Ranking variants of a minibinder against a peptidyl-prolyl cis-trans isomerase

An arginine on a helix of the target, a peptidyl-prolyl cis-trans isomerase, is the landmark of this binding site. It offers a charged tip for hydrogen bonds and a long stem for packing, with a proline and an aspartate nearby. All structures and binding effects described here were computed, and none was measured.

Target sequence: MFIVDKAATASMNHKLPTPKIIFFDIDDTLSRNGIIAEHNKATLEQLSETDIKLVISTGRSKAIIPDDILALLDADVLDAIICMNGQYSFDKSGRISHYPLSAEQTDNIVQLCQQSELIHKFDSATHIAWSSENERLREYNARTPNSIVDPVYYQSTPVYQCSVFFNNQQDKMQDVNFAQHDLKLVHWHQIGADILPVDASKARGIKDVCEYYSVDVSECMAFGDGMNDLEMFDLVGFAVAMGDAQPALIARADFVTGTIEAFGIQAVLEQLCIKQKA

Starting minibinder, 92 residues long: MSEPARELLRLLKRTVLPDQAEDLLESIMTVFVDGQDEHDSIFAQMIRAIDRGDMAELRRLYEQARALPDPRQRPRLYNIATLLSDAVERAQ

Predicted complex (target, then binder):
Amino acid sequence: MFIVDKAATASMNHKLPTPKIIFFDIDDTLSRNGIIAEHNKATLEQLSETDIKLVISTGRSKAIIPDDILALLDADVLDAIICMNGQYSFDKSGRISHYPLSAEQTDNIVQLCQQSELIHKFDSATHIAWSSENERLREYNARTPNSIVDPVYYQSTPVYQCSVFFNNQQDKMQDVNFAQHDLKLVHWHQIGADILPVDASKARGIKDVCEYYSVDVSECMAFGDGMNDLEMFDLVGFAVAMGDAQPALIARADFVTGTIEAFGIQAVLEQLCIKQKA
Amino acid sequence: MSEPARELLRLLKRTVLPDQAEDLLESIMTVFVDGQDEHDSIFAQMIRAIDRGDMAELRRLYEQARALPDPRQRPRLYNIATLLSDAVERAQ
């Protein structure tokens, strides 16, 4: 049984200023199974009536950001989206920042994946381009119009991150092979990882968005659940882990809230002094 | 890797998935770096209390850690102590 000191966790109401920006992860923070929880959607809509900016920070490719999230951007509920683990950020007006992979990085990724016979994909601003296709991927691509099979896509189009799909758990690529090329692995599944530049992170995207809005990161709050949220948590002034977040992320959180099903985001935001827009 | 960190890793593998244990260890060590003199003493004592299954000692050490002056450290140490207490209960 997990021992929780309610007095310590409840103390978040001590004099924390209203944040100027709140950053939200999508998967397992706002959404379950790719669908935003209705109470989270309602909470974002209520917050959009304040002066607080609402920004998504996700590892997802821009091409597969859920339509319900994009609709919130179009409706001016969300102010901006950081996607591809900080490699690409945009708002309704267009691109805020981007960090394409270099030709050397893409060549090294392709060489390492080919040596291990691993299926991989590159993410552009518009598409996901897979190196090859298996039965599982064929079904996925049939449902995902921006997902294509093109093993040379990266040669003619700027790409921002790569994902690798291992044949089994023993095929996990060694981090040391990528580190010598200024690349890192961010594991999201036993058989799946993102390949990114070592300086890519949600935190880098947050710095870009904060500069764009002239806001200090110390005046920001973030919600997250996963390993790619660690840098974001170390950066922002107040970091909130979901109740079912990775233990490593909980260890770096300023506060641990409930799960999506326990209305964890709403519970935190109801405790803040939030100034309503006129 | 230091011996206290190896002892903690072995404990964590009994209570969390193996791939979560190494990441959790790294986060814990990151949090303890800045207060090295006091954190080394409290950290080492927590590991020994966990290895013995001594929940009362772990709670006393948690309260000592909460008294440290850095307010950002207090919530993180509370979260870490809670995770480690759960590890002791599962190891029993």

The binder met the target mainly through two helices. On helix 2, Gln20 and Leu24 lay against target Pro247, while Ser27 and Thr30 met the landmark arginine, Arg252. Helix 5 reached both the target's Pro247 to Asp254 stretch and its N-terminal segment. Each trial mutated the reference, meaning the best binder so far, and was compared with it.

Trial 1, Arg76→Glu on helix 5, was predicted to diminish binding. The arginine had rested against target Arg252 and hydrogen-bonded to its backbone. Glutamate is shorter and cannot donate such a bond, which may explain the result, although the variant could not be placed reliably on the target.

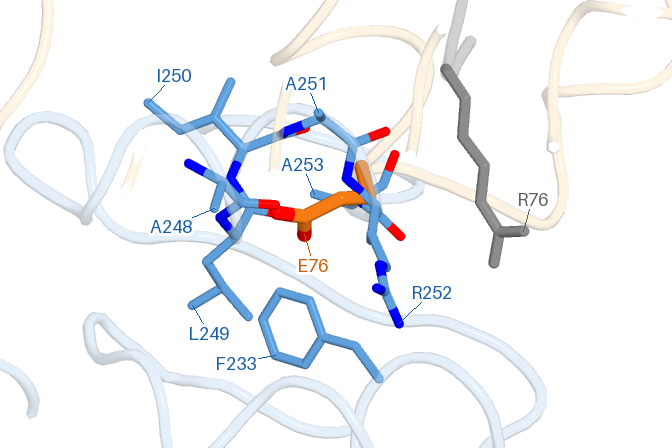
Arg76→Glu is overlaid on the reference pose near target Ala251, Arg252 and Ala253, with the old side chain gray, the new one orange and target residues blue. These views use one predicted model apiece and draw its polar contacts as dashes; the text follows the consensus of the predictions, so the two can differ.

In trial 2, Leu83→Trp ranked lower. This helix 5 leucine had made nonpolar contact with target Pro247 and Ile250. No dependable binding geometry emerged for the variant, but a bulky, rigid indole may fit poorly where the leucine sat.

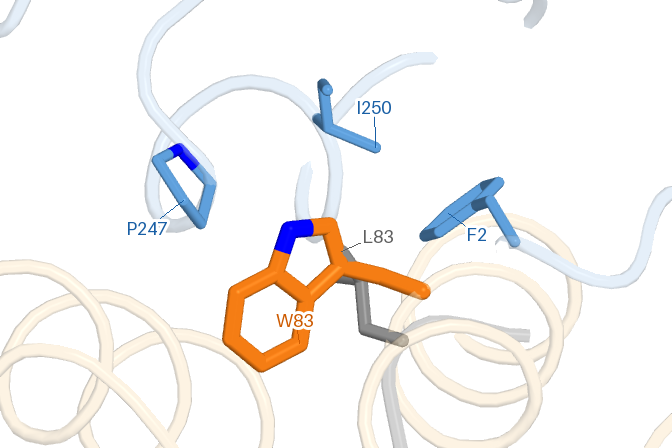
Leu83→Trp is overlaid on the reference pose beside target Phe2, Pro247 and Ile250.

Trial 3 combined Asp23→Leu, Arg59→Leu, Arg76→Met and Tyr78→Leu, and the calculation disfavored it. Binder Asp23 had touched target Met227, while Arg59 on helix 4 had no stable partner. Binder Tyr78 had covered target Val4, Asp5 and Thr9, hydrogen-bonding to the Asp5 backbone. The new side chains at 76 and 78 could not form the old hydrogen bonds, but the complex was uncertain and no single mutation could be blamed.

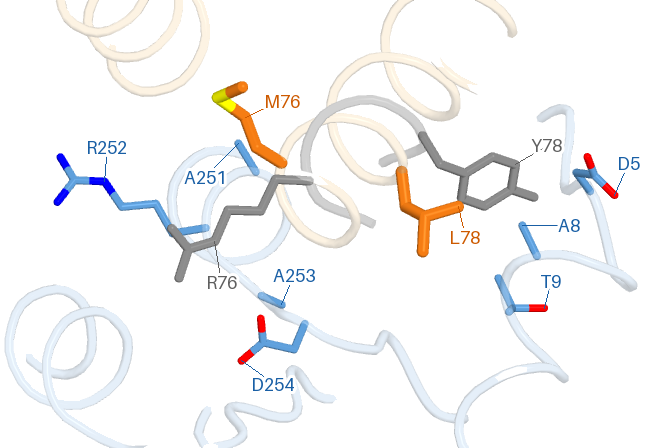
Tyr78→Leu and Arg76→Met are overlaid on the reference pose near target Asp5, Thr9 and Arg252.

With Tyr62→Phe, Arg76→Val, Tyr78→Ile and Asp86→Glu in trial 4, predicted affinity was lower. Binder Tyr62 and Asp86 had only grazed target Asp5 and Met1, respectively. Valine and isoleucine have less reach than the residues they replaced, and their branching near the backbone can strain a helix. Either effect might have contributed, though the new contacts remained unresolved.

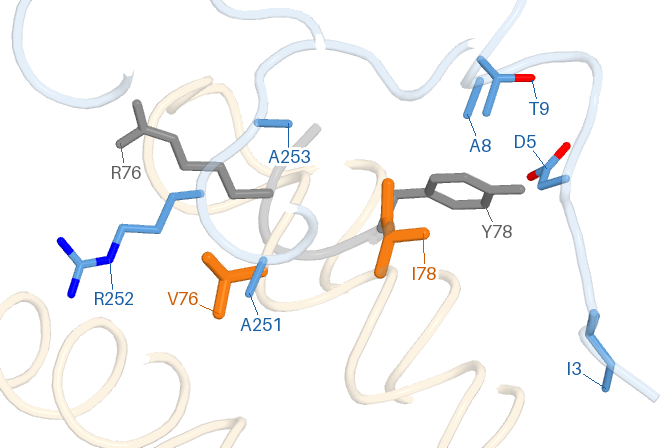
Tyr78→Ile and Arg76→Val are superimposed on the reference pose by target Asp5, Thr9 and Arg252.

Trial 5, Leu83→Ala, was disfavored by the calculation. The variant's placement was uncertain, but a methyl group probably could not reach target Pro247 and Ile250 as leucine had. Together with the tryptophan result, this suggested a preference for a medium-sized nonpolar side chain.

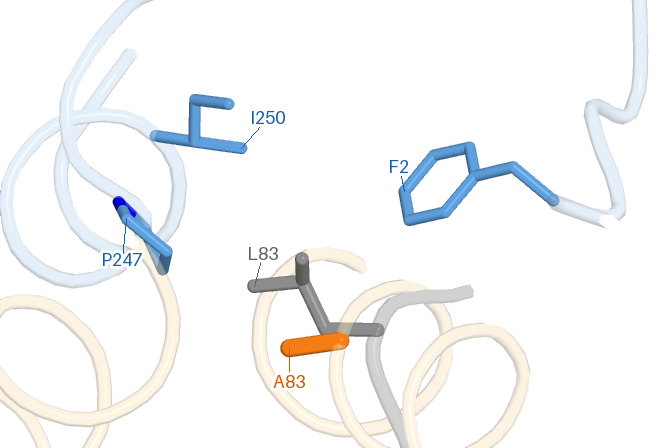
Leu83→Ala is superimposed on the reference pose beside target Phe2, Pro247 and Ile250.

Glu26→Ile, on helix 2, ranked lower in trial 6. The glutamate had only brushed target Arg252, and the variant gave no trustworthy complex, so the contacts did not explain the result. Loss of a longer-range attraction between opposite charges was one possibility.

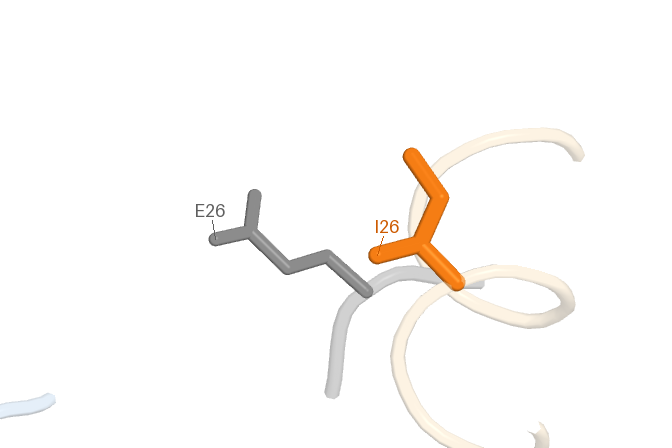
Glu26→Ile is overlaid on the reference pose, with no target residue near enough to be drawn.

Trial 7, Thr82→Arg on helix 5, was predicted to boost binding, and the variant became the reference. The threonine had sat against target Val4, which the arginine only skimmed, and binder Tyr78 lost its hydrogen bond to the backbone of target Asp5. These contact changes did not account for the gain.

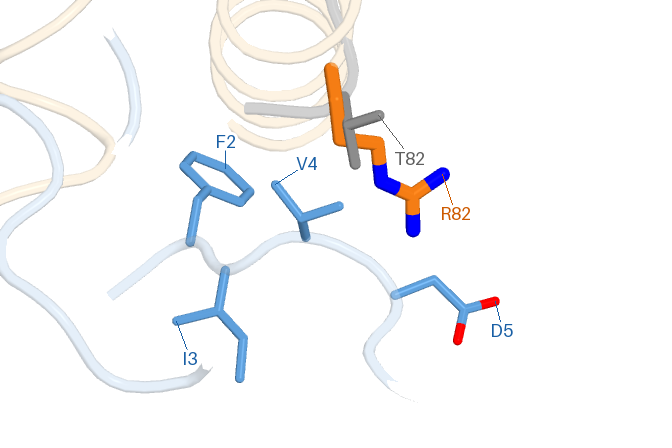
Thr82→Arg is shown with target Phe2, Ile3, Val4 and Asp5.

In trial 8, Arg76→Met alone made predicted affinity far lower. Methionine retains much of arginine's length and flexibility, but lacks its charge and its means of bonding to the backbone of target Arg252. Although the new geometry was unreliable, the comparison suggested that a long nonpolar stem was not enough here.

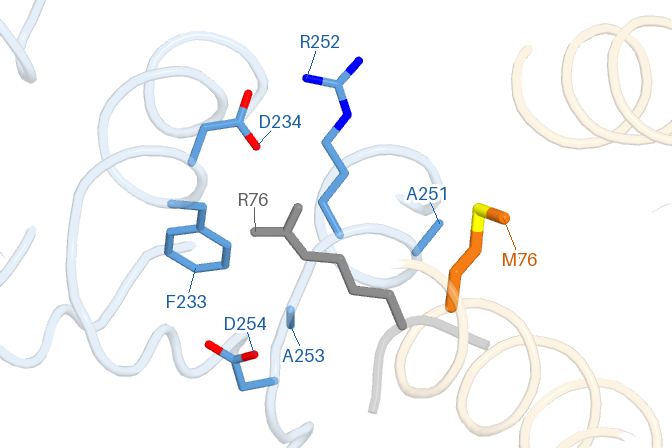
Arg76→Met is shown near target Asp234, Arg252 and Asp254.

Trial 9 brought together Asp19→Phe, Arg76→Glu, Asn79→Met and Asp86→Glu, and ranked far lower. In the reference, binder Asp19 formed a salt bridge with target Lys172, binder Asn79 hydrogen-bonded to the backbone of target Ile250 and Ala253, and binder Asp86 had no lasting contact. The variant had no clear placement. Removing the polar groups at 19 and 79 along with Arg76 was a plausible cause, but their shares could not be separated.

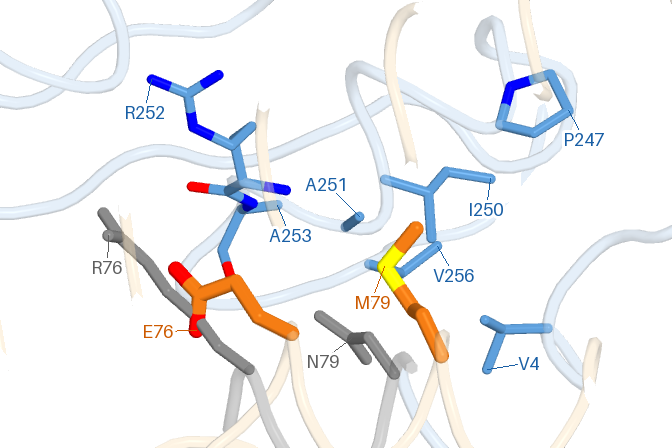
Arg76→Glu and Asn79→Met are overlaid on the reference pose near target Ile250, Arg252 and Ala253.

Asp23→Ala, Arg72→Phe, Arg76→Val and Ala87→Thr, tested together in trial 10, were strongly disfavored by the calculation. Binder Arg72 and Ala87 had no consistent partners in this reference, whereas Asp23 met target Met227 and Arg76 held target Arg252. Shorter side chains at 23 and 76 may have given up those contacts, but the model was too uncertain to show it.

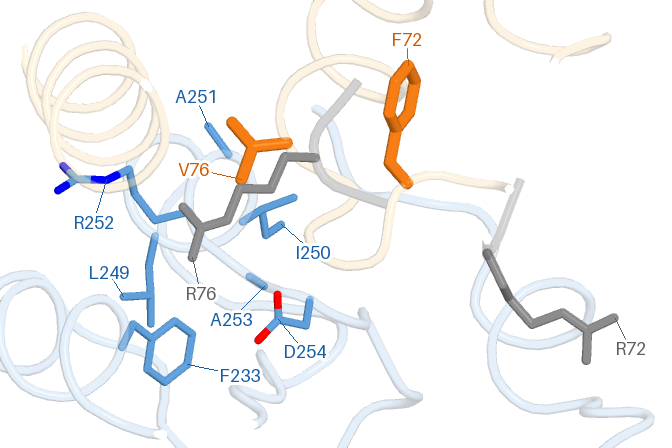
Arg72→Phe and Arg76→Val are superimposed on the reference pose near target Phe233, Arg252 and Asp254.

Trial 11, Pro75→Arg on helix 5, ranked far higher and was carried forward alongside Arg82. The proline had simply rested against target Asp254. Arginine kept that contact, added a salt bridge to the same aspartate and reached target Phe238. Nearby, target Asp234 gained a backbone hydrogen bond from binder Arg72 and a salt bridge with binder Arg76. A long, positive side chain appeared to suit these acidic and aromatic neighbors, and replacing proline may also have steadied the helix.

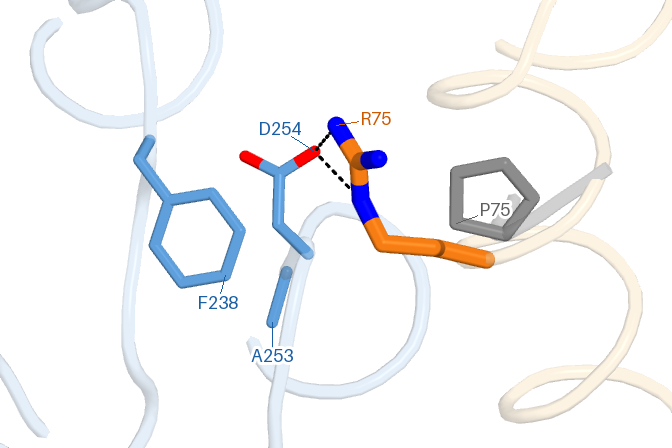
Pro75→Arg is shown with target Phe238, Ala253 and Asp254.

In trial 12, Met55→Arg on helix 4 left predicted affinity essentially unchanged, so the reference stayed. The methionine had lain against target Met1, while the arginine made only glancing contact with target Met1 and Phe2. Binder Asn79 gained contact with target Val256. Position 55 seemed to contribute little with either side chain.

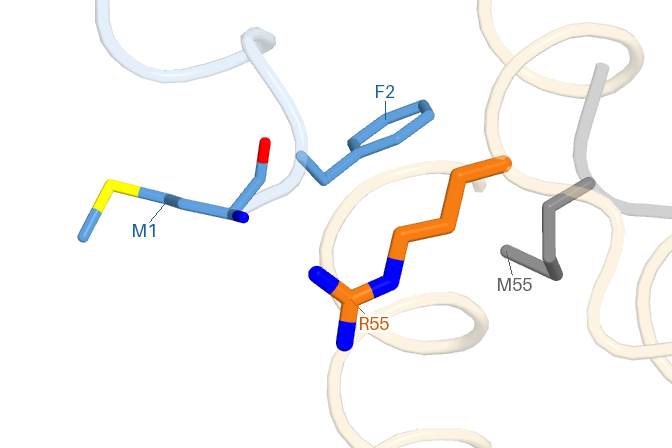
Met55→Arg is shown by target Met1 and Phe2, with the earlier binder overlaid on the new pose.

Trial 13 combined Leu17→Gln, Val31→Ile, Arg76→Met and Glu89→Ile, and was predicted to diminish binding greatly. Binder Leu17 had no persistent contact, and Val31 only just reached target Ala251 and Arg252. Binder Arg76 and Glu89, however, had formed salt bridges with target Asp234 and Lys6, respectively, which nonpolar replacements could not keep. The new complex was unresolved, but the result was consistent with that of Arg76→Met alone.

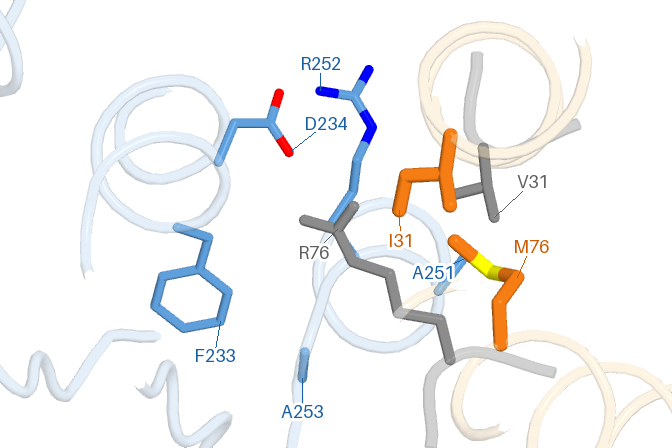
Arg76→Met and Val31→Ile are overlaid on the reference pose near target Asp234, Ala251 and Arg252.

Gln20→Glu, on helix 2, ranked far lower in trial 14. The glutamine had hydrogen-bonded to target Gln246 and leaned on Pro247, whereas the glutamate held no stable contact. Binder Arg72 also lost its bond to the backbone of target Asp234, although binder Arg75 gained contact with target Met12. Since glutamine and glutamate are nearly the same size, the likely cause was the exchange of a neutral hydrogen-bond donor for a negative charge.

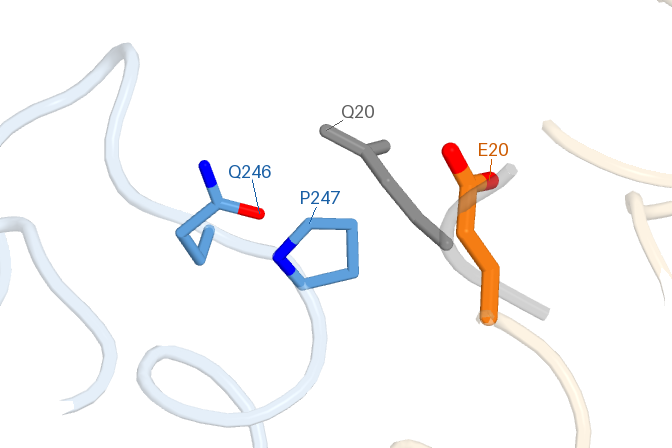
Gln20→Glu is shown with target Gln246 and Pro247.

Trial 15 introduced Val16→Phe, Val33→Pro, Met55→Arg and Ser85→Tyr, and predicted affinity was far higher, making this variant the reference. From a binder loop, Phe16 reached target Pro247, which the valine had not engaged. On helix 5, Tyr85 met target Phe2 as the serine had, but with an aromatic ring. Binder Pro33 and Arg55 had no regular partners. Elsewhere, binder Arg72 settled against target Asp254 and lost its bond to the Asp234 backbone, binder Asn79 gained target Val256, and binder Leu83 lost target Ala251. Aromatic rings pack well against proline and phenylalanine, so Phe16 and Tyr85 were plausible contributors, but neither was tested alone.

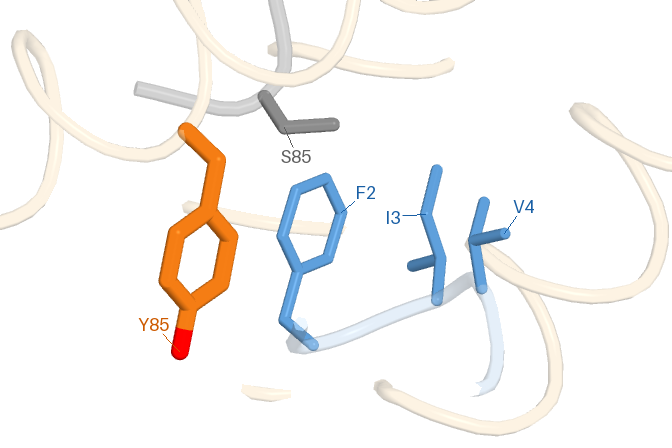
Ser85→Tyr is shown with target Phe2, Ile3 and Val4.

The trial 15 variant was the best overall, ranking far higher than the start, with a confidently modelled interface. It carried Val16→Phe, Val33→Pro, Met55→Arg, Pro75→Arg, Thr82→Arg and Ser85→Tyr.

Final sequence: MSEPARELLRLLKRTFLPDQAEDLLESIMTVFPDGQDEHDSIFAQMIRAIDRGDRAELRRLYEQARALPDPRQRRRLYNIARLLYDAVERAQ

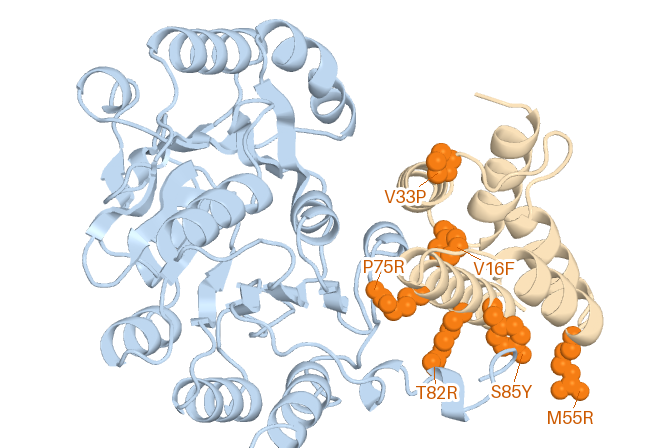
The whole final complex is shown with the target pale blue, the binder pale orange and the side chains that differ from the start as orange spheres.

Against this target, the predictions favored long, positive side chains on helix 5: Arg72 and Arg75 facing target Asp254, and Arg76 reaching target Asp234 and the Arg252 backbone. Single mutations supported this at positions 75 and 76. They also favored a neutral amide at binder position 20, beside target Gln246, and a medium-sized nonpolar residue at 83, against target Pro247 and Ile250. Binder Ser27 and Asn79 supplied hydrogen bonds to the target backbone, though neither was varied alone.

Around these positions, the best-ranked design set Phe16 and Leu24 against target Pro247, and covered the target's N-terminal segment with Leu58, Tyr62, Tyr78, Arg82 and Tyr85. The changes to avoid, by these predictions, were replacing binder Arg76, putting an acid at 20, making 83 much larger or smaller, and exchanging Glu26 for isoleucine.